The target is a bacterial MIP18 family-like domain-containing protein.

Target sequence: MTENLNNQNQQSNNLDAETLKEQLKQIVDPEININIVDLGLVYKVENKDGDILIDMTLTSPVCPFGEVVKSETIRILKELPGVKEVHINIVWDPPWNPWEMASEEAKLQLGLL

Starting nanobody, numbered sequentially along its chain: EVQLVESGGGVVQPGGSLRLSCAASGFSISFALLYWYRQAAGIERELIASITLKGKTKYVDSVKGRFTISRDNSENTMYLQMNSLRAEDTGLYYCAALFFRRGEPPLTYWGQGTLVTVSS

All structures and binding effects described here are computed estimates that experiments would have to confirm.

The first mutant changes Arg101 to Pro in the nanobody's CDR3, where the arginine's backbone forms a hydrogen bond with target Trp99. It is predicted to bind more tightly than the starting design and becomes the baseline. Proline keeps that bond, and nanobody Pro105 gains contact with target Asn97. Because the bond needs no arginine side chain, the proline ring may help by holding the loop in a suitable shape.

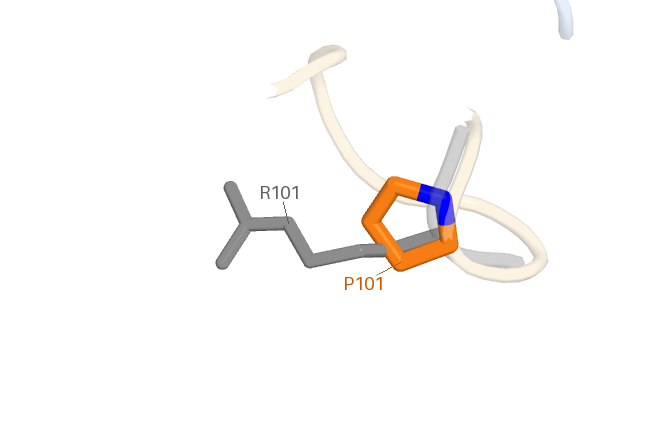
Arg101 to Pro, with the old side chain gray and the new one orange; target residues, blue in other close-ups, are too distant to appear. Dashes in these pictures mark polar contacts in a single prediction; the description keeps to bonds found in a majority of the models.

The next mutant combines Leu33 to Asn in CDR1, Lys54 to Glu and Lys58 to Gln in CDR2, and Glu104 to Asp in CDR3. Leu33 rests against target Ile32, while Lys54 touches target Gly111 and hydrogen-bonds to the backbone of target Leu108. Lys58 hydrogen-bonds to target Asn33, and Glu104 grazes target Asn97 and Trp99. This design is predicted to bind far more weakly and is dropped. No reliable bound structure emerges. Placing polar asparagine against isoleucine may be costly, but the four effects cannot be separated.

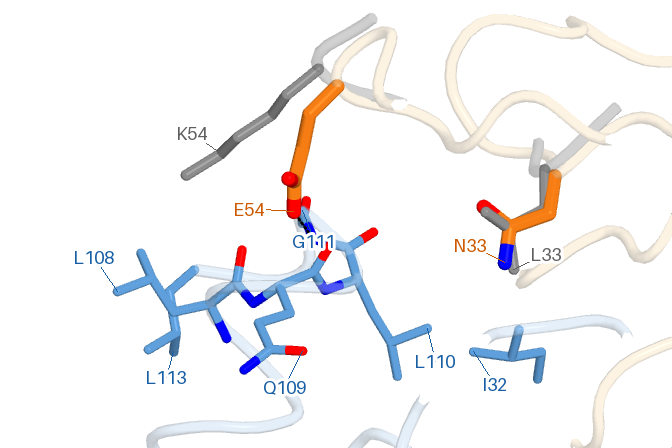
Lys54 to Glu and Leu33 to Asn, with target Ile32, Leu108 and Gly111.

Leu53 to Tyr and Lys54 to Ile in CDR2 are tried with Arg102 to Phe and Gly103 to Asp in CDR3. The original CDR2 pair meets target Leu108, Leu110 and Gly111, Arg102 lies against target Trp99, and the Gly103 backbone hydrogen-bonds to target Asn97. The baseline stays, as the mutant is predicted to bind much more weakly. Its placement on the target is uncertain; the added rings or the loss of glycine's flexibility could each disturb the fit.

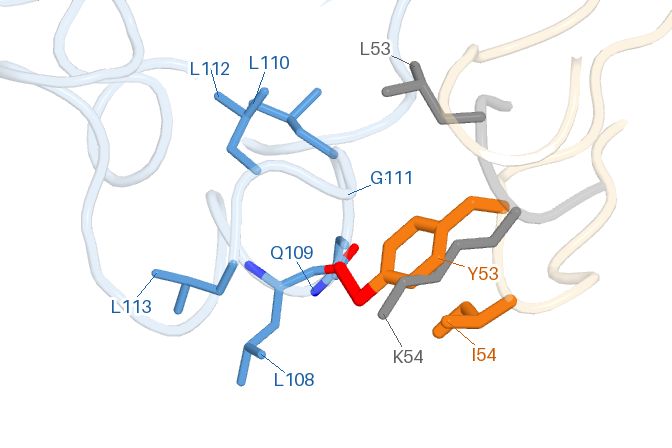
Leu53 to Tyr and Lys54 to Ile beside target residues Leu108 through Leu113.

Pro101 to Tyr revisits the CDR3 position whose backbone bonds to target Trp99. With tyrosine, the nanobody is predicted to bind more weakly, so proline is retained. Tyr101 makes no consistent contact with the target. Since arginine and proline both support the backbone bond, this position probably matters more for loop shape than for side-chain surface.

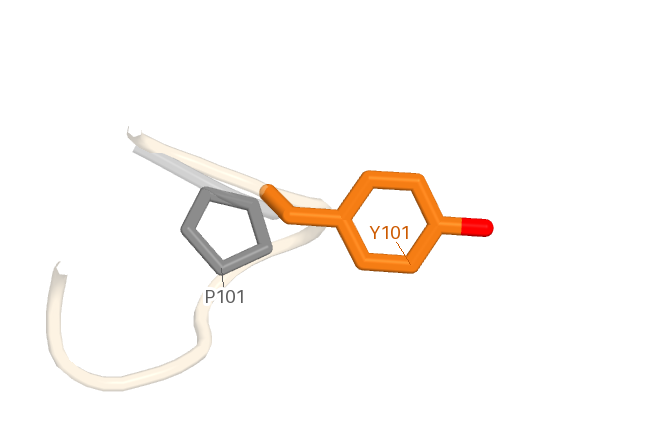
Pro101 to Tyr, with no target residue near enough to show.

Four CDR3 mutations come together: Leu98 to Phe, Arg102 to Phe, Gly103 to Glu and Pro106 to Tyr. Leu98 contacts target Ile32, Arg102 meets target Trp99, Gly103 bonds through its backbone to target Asn97, and Pro106 sits against target Trp96 and Pro98. The combination is predicted to bind far more weakly and is set aside. The complex cannot be modelled with confidence, though three new aromatic rings in one loop could plausibly crowd the interface.

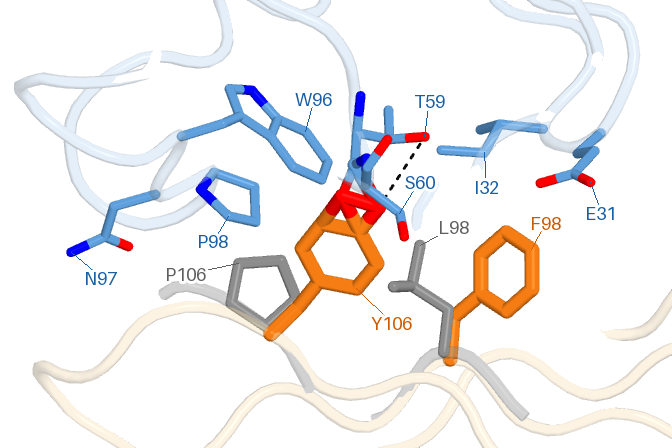
Pro106 to Tyr and Leu98 to Phe, with target Ile32, Trp96 and Pro98.

Another mutant carries Lys58 to Val in CDR2 with Pro101 to Arg, Arg102 to Glu and Thr108 to His in CDR3. In the baseline, Lys58 hydrogen-bonds to target Asn33, Pro101 and Arg102 engage target Trp99, and Thr108 only brushes target Ser60. The mutant is predicted to bind about as tightly as the baseline, which is kept. His108 hydrogen-bonds to target Ser60 and touches target Val62, Val58 meets Asn33 without a hydrogen bond, and both Trp99 contacts persist. Nanobody Tyr37 and Ser50 gain contacts, while Leu98 and Pro105 lose contact with target Ile32 and Asn97, respectively. The gains may offset the cost of giving up Pro101.

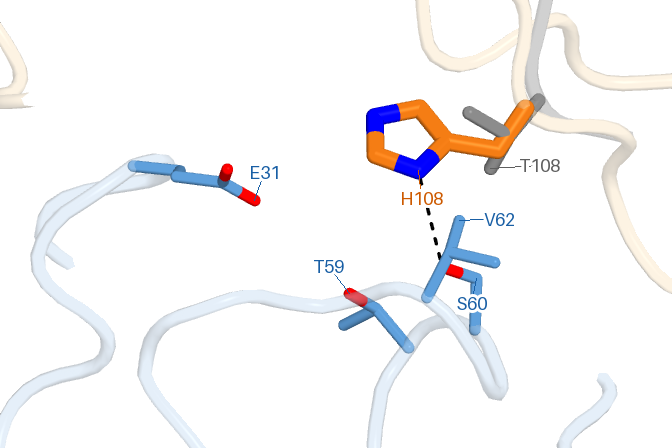
Thr108 to His among target Glu31, Thr59, Ser60 and Val62.

Pro106 to Leu alters only the CDR3 residue nestled against target Trp96 and Pro98. The resulting nanobody is predicted to bind far more weakly, and Pro106 stays. No dependable binding arrangement is found. Leucine is also hydrophobic, so what matters is probably proline's compact ring or its restraint on the backbone.

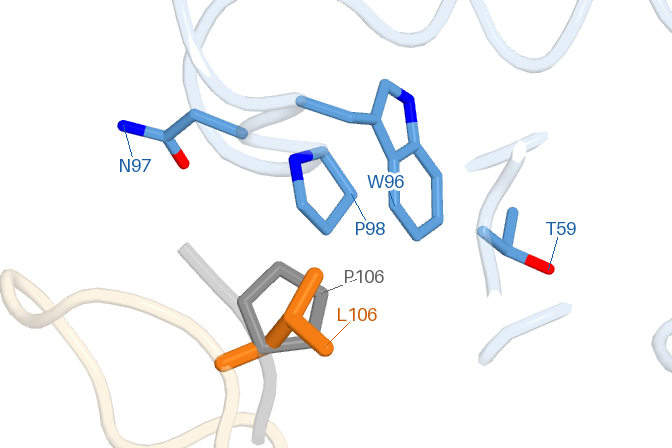
Pro106 to Leu near target Trp96, Asn97 and Pro98.

Leu53 to Tyr is now tested alone, replacing the CDR2 side chain that lies against target Leu110 and Gly111. This mutant is predicted to bind much more weakly and is discarded. Its contacts cannot be assigned reliably, but a broad, rigid ring may fit poorly so near the target backbone. The mutation could by itself account for the result of the earlier combination containing it.

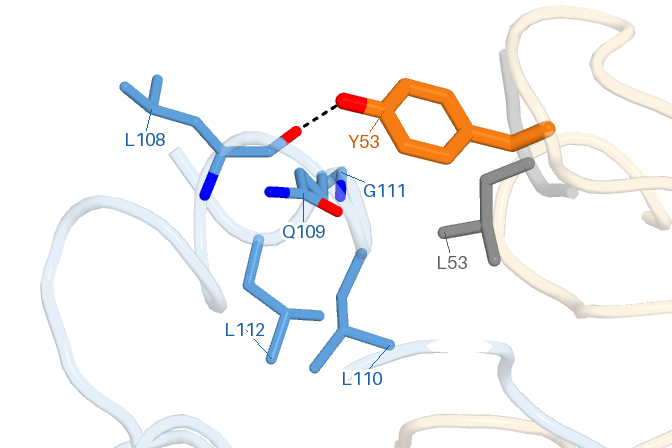
Leu53 to Tyr beside target Leu110, Gly111 and Leu112.

Phe31 to Arg, Leu53 to Ile, Lys58 to Asn and Phe100 to Leu span all three CDRs. Phe31 has no stable partner, Leu53 touches target Leu110 and Gly111, and Lys58 bonds to target Asn33. Phe100 lies among target Trp96, Pro98, Trp99 and Leu112. Predicted to bind more weakly, the mutant does not replace the baseline. Arg31 reaches target Trp99, but Leu100 retains only Leu112, Ile53 only Gly111, and Asn58 hardly meets the target. Nanobody Leu98, Gly103 and Pro105 also lose contacts. Removing the phenyl ring from its hydrophobic surroundings is a plausible cause, although it is not tested alone.

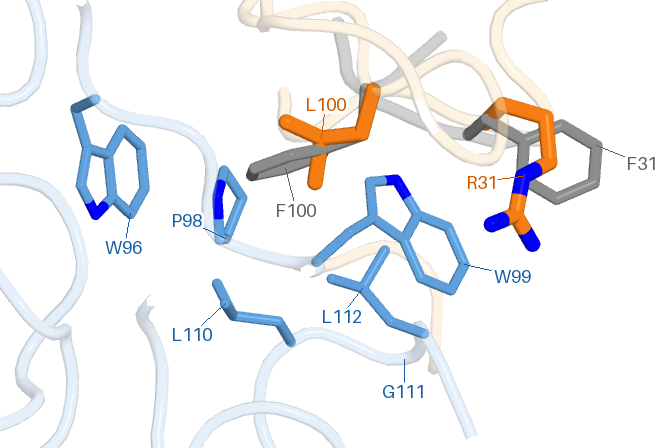
Phe100 to Leu and Phe31 to Arg, with target Trp96, Pro98, Trp99 and Leu112.

Pro106 to Trp puts an indole in place of the CDR3 ring that contacts target Trp96 and Pro98. The baseline holds, because this mutant is predicted to bind far more weakly. It yields no trustworthy complex. As with leucine, extra hydrophobic surface seems unable to substitute for the shape of proline.

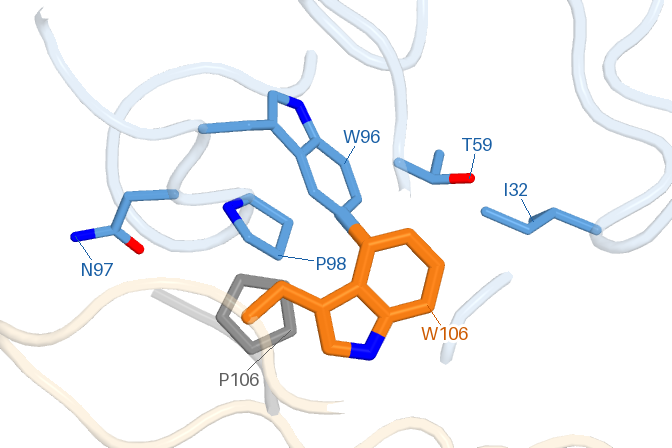
Pro106 to Trp with target Ile32, Thr59, Trp96 and Pro98.

Thr108 to His is next made by itself, at the CDR3 position that scarcely reaches target Ser60. The mutant is predicted to bind more tightly, and His108 joins Pro101 in the baseline. Here histidine hydrogen-bonds to target Glu31 and rests against both that residue and target Val62. Nanobody Tyr37 gains packing with target Glu31 and Phe65, as does nanobody Trp110 with target Pro64. The imidazole probably fills space that threonine leaves open while offering a hydrogen bond donor to the acidic side chain.

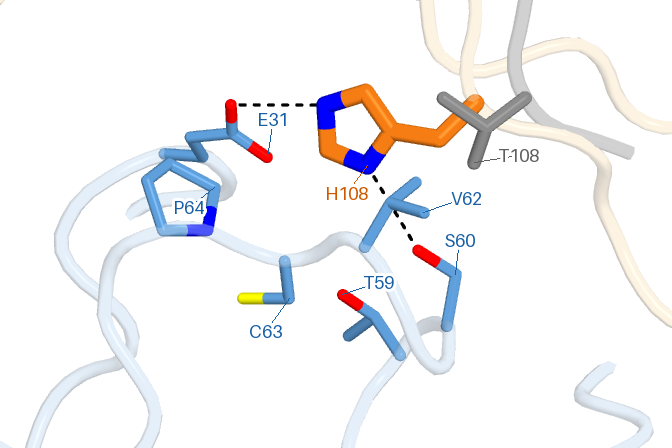
Thr108 to His with target Glu31, Ser60, Val62 and Pro64.

Glu104 to Arg reverses the charge of a CDR3 residue that only skims target Asn97 and Trp99. Predicted binding is essentially unchanged, so glutamate remains. Arginine makes the same marginal contacts, which suggests that this side chain faces mostly solvent, where its charge matters little.

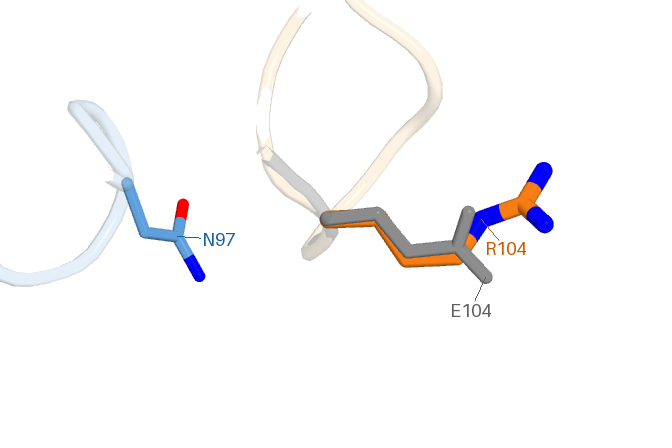
Glu104 to Arg near target Asn97.

The framework mutation Tyr35 to Lys would be a natural neighbour of CDR1, and in this nanobody the position is counted within that loop; it is combined with Glu104 to Ser, Pro106 to Tyr and His108 to Ser in CDR3. Tyr35 and His108 both contact target Glu31, Glu104 is peripheral, and Pro106 meets target Trp96 and Pro98. This design is predicted to bind far more weakly and is not kept. Lys35 forms a salt bridge with Glu31, Tyr106 hydrogen-bonds to the backbone at target Thr59 and Trp96, and Ser104 stays marginal. However, Ser108 loses hold of the target, and framework residues Tyr37 and Leu47 pull away from target Phe65. The new polar bonds apparently cannot repay the lost packing.

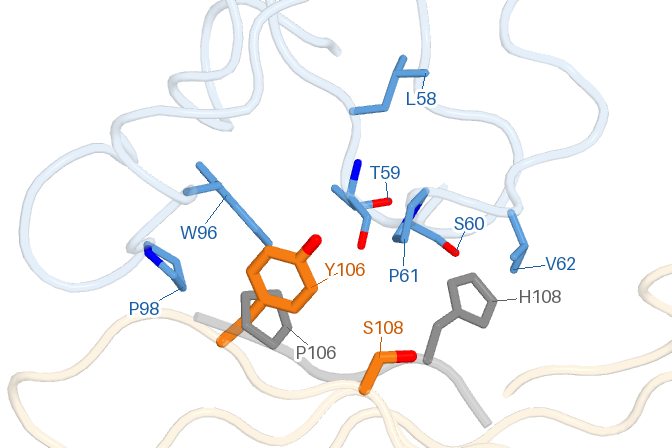
Pro106 to Tyr and His108 to Ser, with target Thr59, Val62, Trp96 and Pro98.

Arg102 to Lys preserves the positive charge of a CDR3 residue that, in this baseline, lightly touches target Trp99. The mutant is predicted to bind about equally well, leaving the baseline in place. Lysine lies more closely against Trp99, while nanobody Tyr37 loses packing with target Glu31. These shifts may cancel, or both may be unimportant.

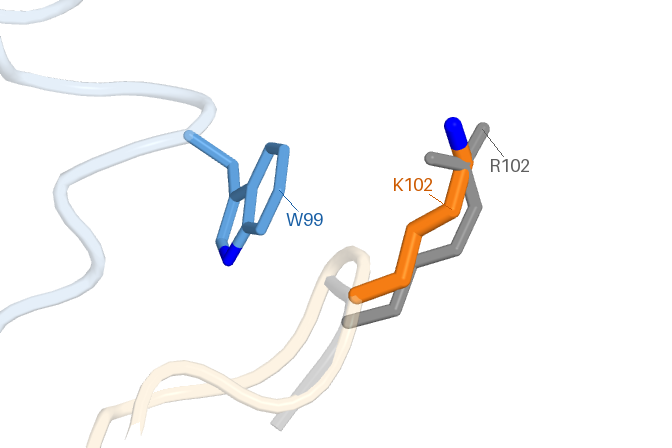
Arg102 to Lys beside target Trp99.

Lys54 to Leu replaces the CDR2 side chain that touches target Gly111 and hydrogen-bonds to the backbone of target Leu108. No clear change in binding is predicted, and lysine is kept. Leucine preserves the Gly111 contact without the bond, and nanobody Trp110 leaves target Pro64. The lysine's bond probably contributes little, perhaps because water competes for it.

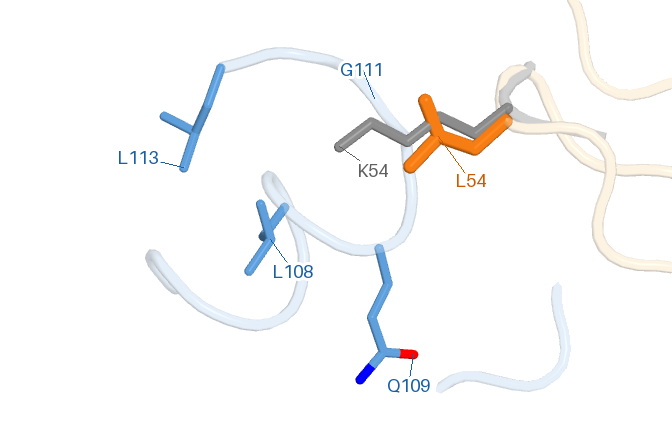
Lys54 to Leu with target Leu108, Gln109, Gly111 and Leu113.

Leu53 to Arg and Lys58 to Arg in CDR2 accompany Arg102 to Glu and Glu104 to Arg in CDR3. Beforehand, Leu53 contacts target Gly111, Lys58 hydrogen-bonds to target Asn33, and both CDR3 residues graze target Trp99. The mutant is predicted to bind more tightly and becomes the baseline. Arg53 adds a hydrogen bond to the Gly111 backbone, Glu102 settles against Trp99, Arg58 touches Asn33 without bonding, and Arg104 remains peripheral. Nanobody Tyr37, Leu47 and Lys54 lose some packing. Flexible arginine may reach the target backbone from position 53 in a way that tyrosine cannot, but no single mutation can be credited.

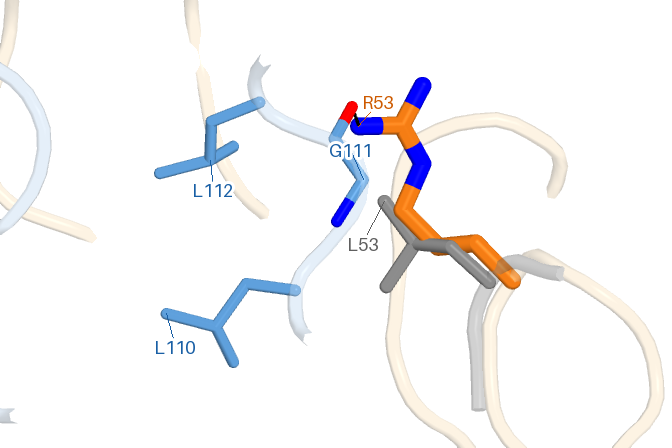
Leu53 to Arg beside target Leu110, Gly111 and Leu112.

This baseline is the best design overall and is predicted to bind far more tightly than the starting nanobody, with a confidently modelled interface. It carries Leu53 to Arg, Lys58 to Arg, Arg101 to Pro, Arg102 to Glu, Glu104 to Arg and Thr108 to His.

Final sequence: EVQLVESGGGVVQPGGSLRLSCAASGFSISFALLYWYRQAAGIERELIASITRKGKTRYVDSVKGRFTISRDNSENTMYLQMNSLRAEDTGLYYCAALFFPEGRPPLHYWGQGTLVTVSS

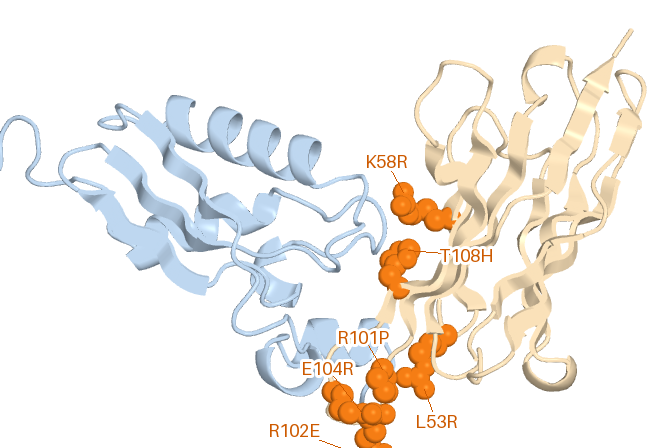
The final complex, with the target pale blue, the nanobody pale orange and side chains that differ from the start as orange spheres.

The predictions favor a binder whose CDR3 closely follows the target from Pro95 to Trp99. On the nanobody, this means proline at 101 and 106 and probably Phe100, Gly103 and Pro105, which supply hydrophobic packing and a backbone hydrogen bond. Around target Glu31 they favor hydrogen-bonding rings, with His108 joining Tyr37 and backed by Tyr35. Nanobody Leu33 and Leu98 cover target Ile32, and Leu47 covers target Phe65. Near target Gly111, position 53 accepts leucine or arginine, while nanobody positions 54, 58, 102 and 104 appear tolerant of changes in charge. The predictions argue against tyrosine at 53 or 101, larger side chains at 106, and trading established packing for new polar bonds.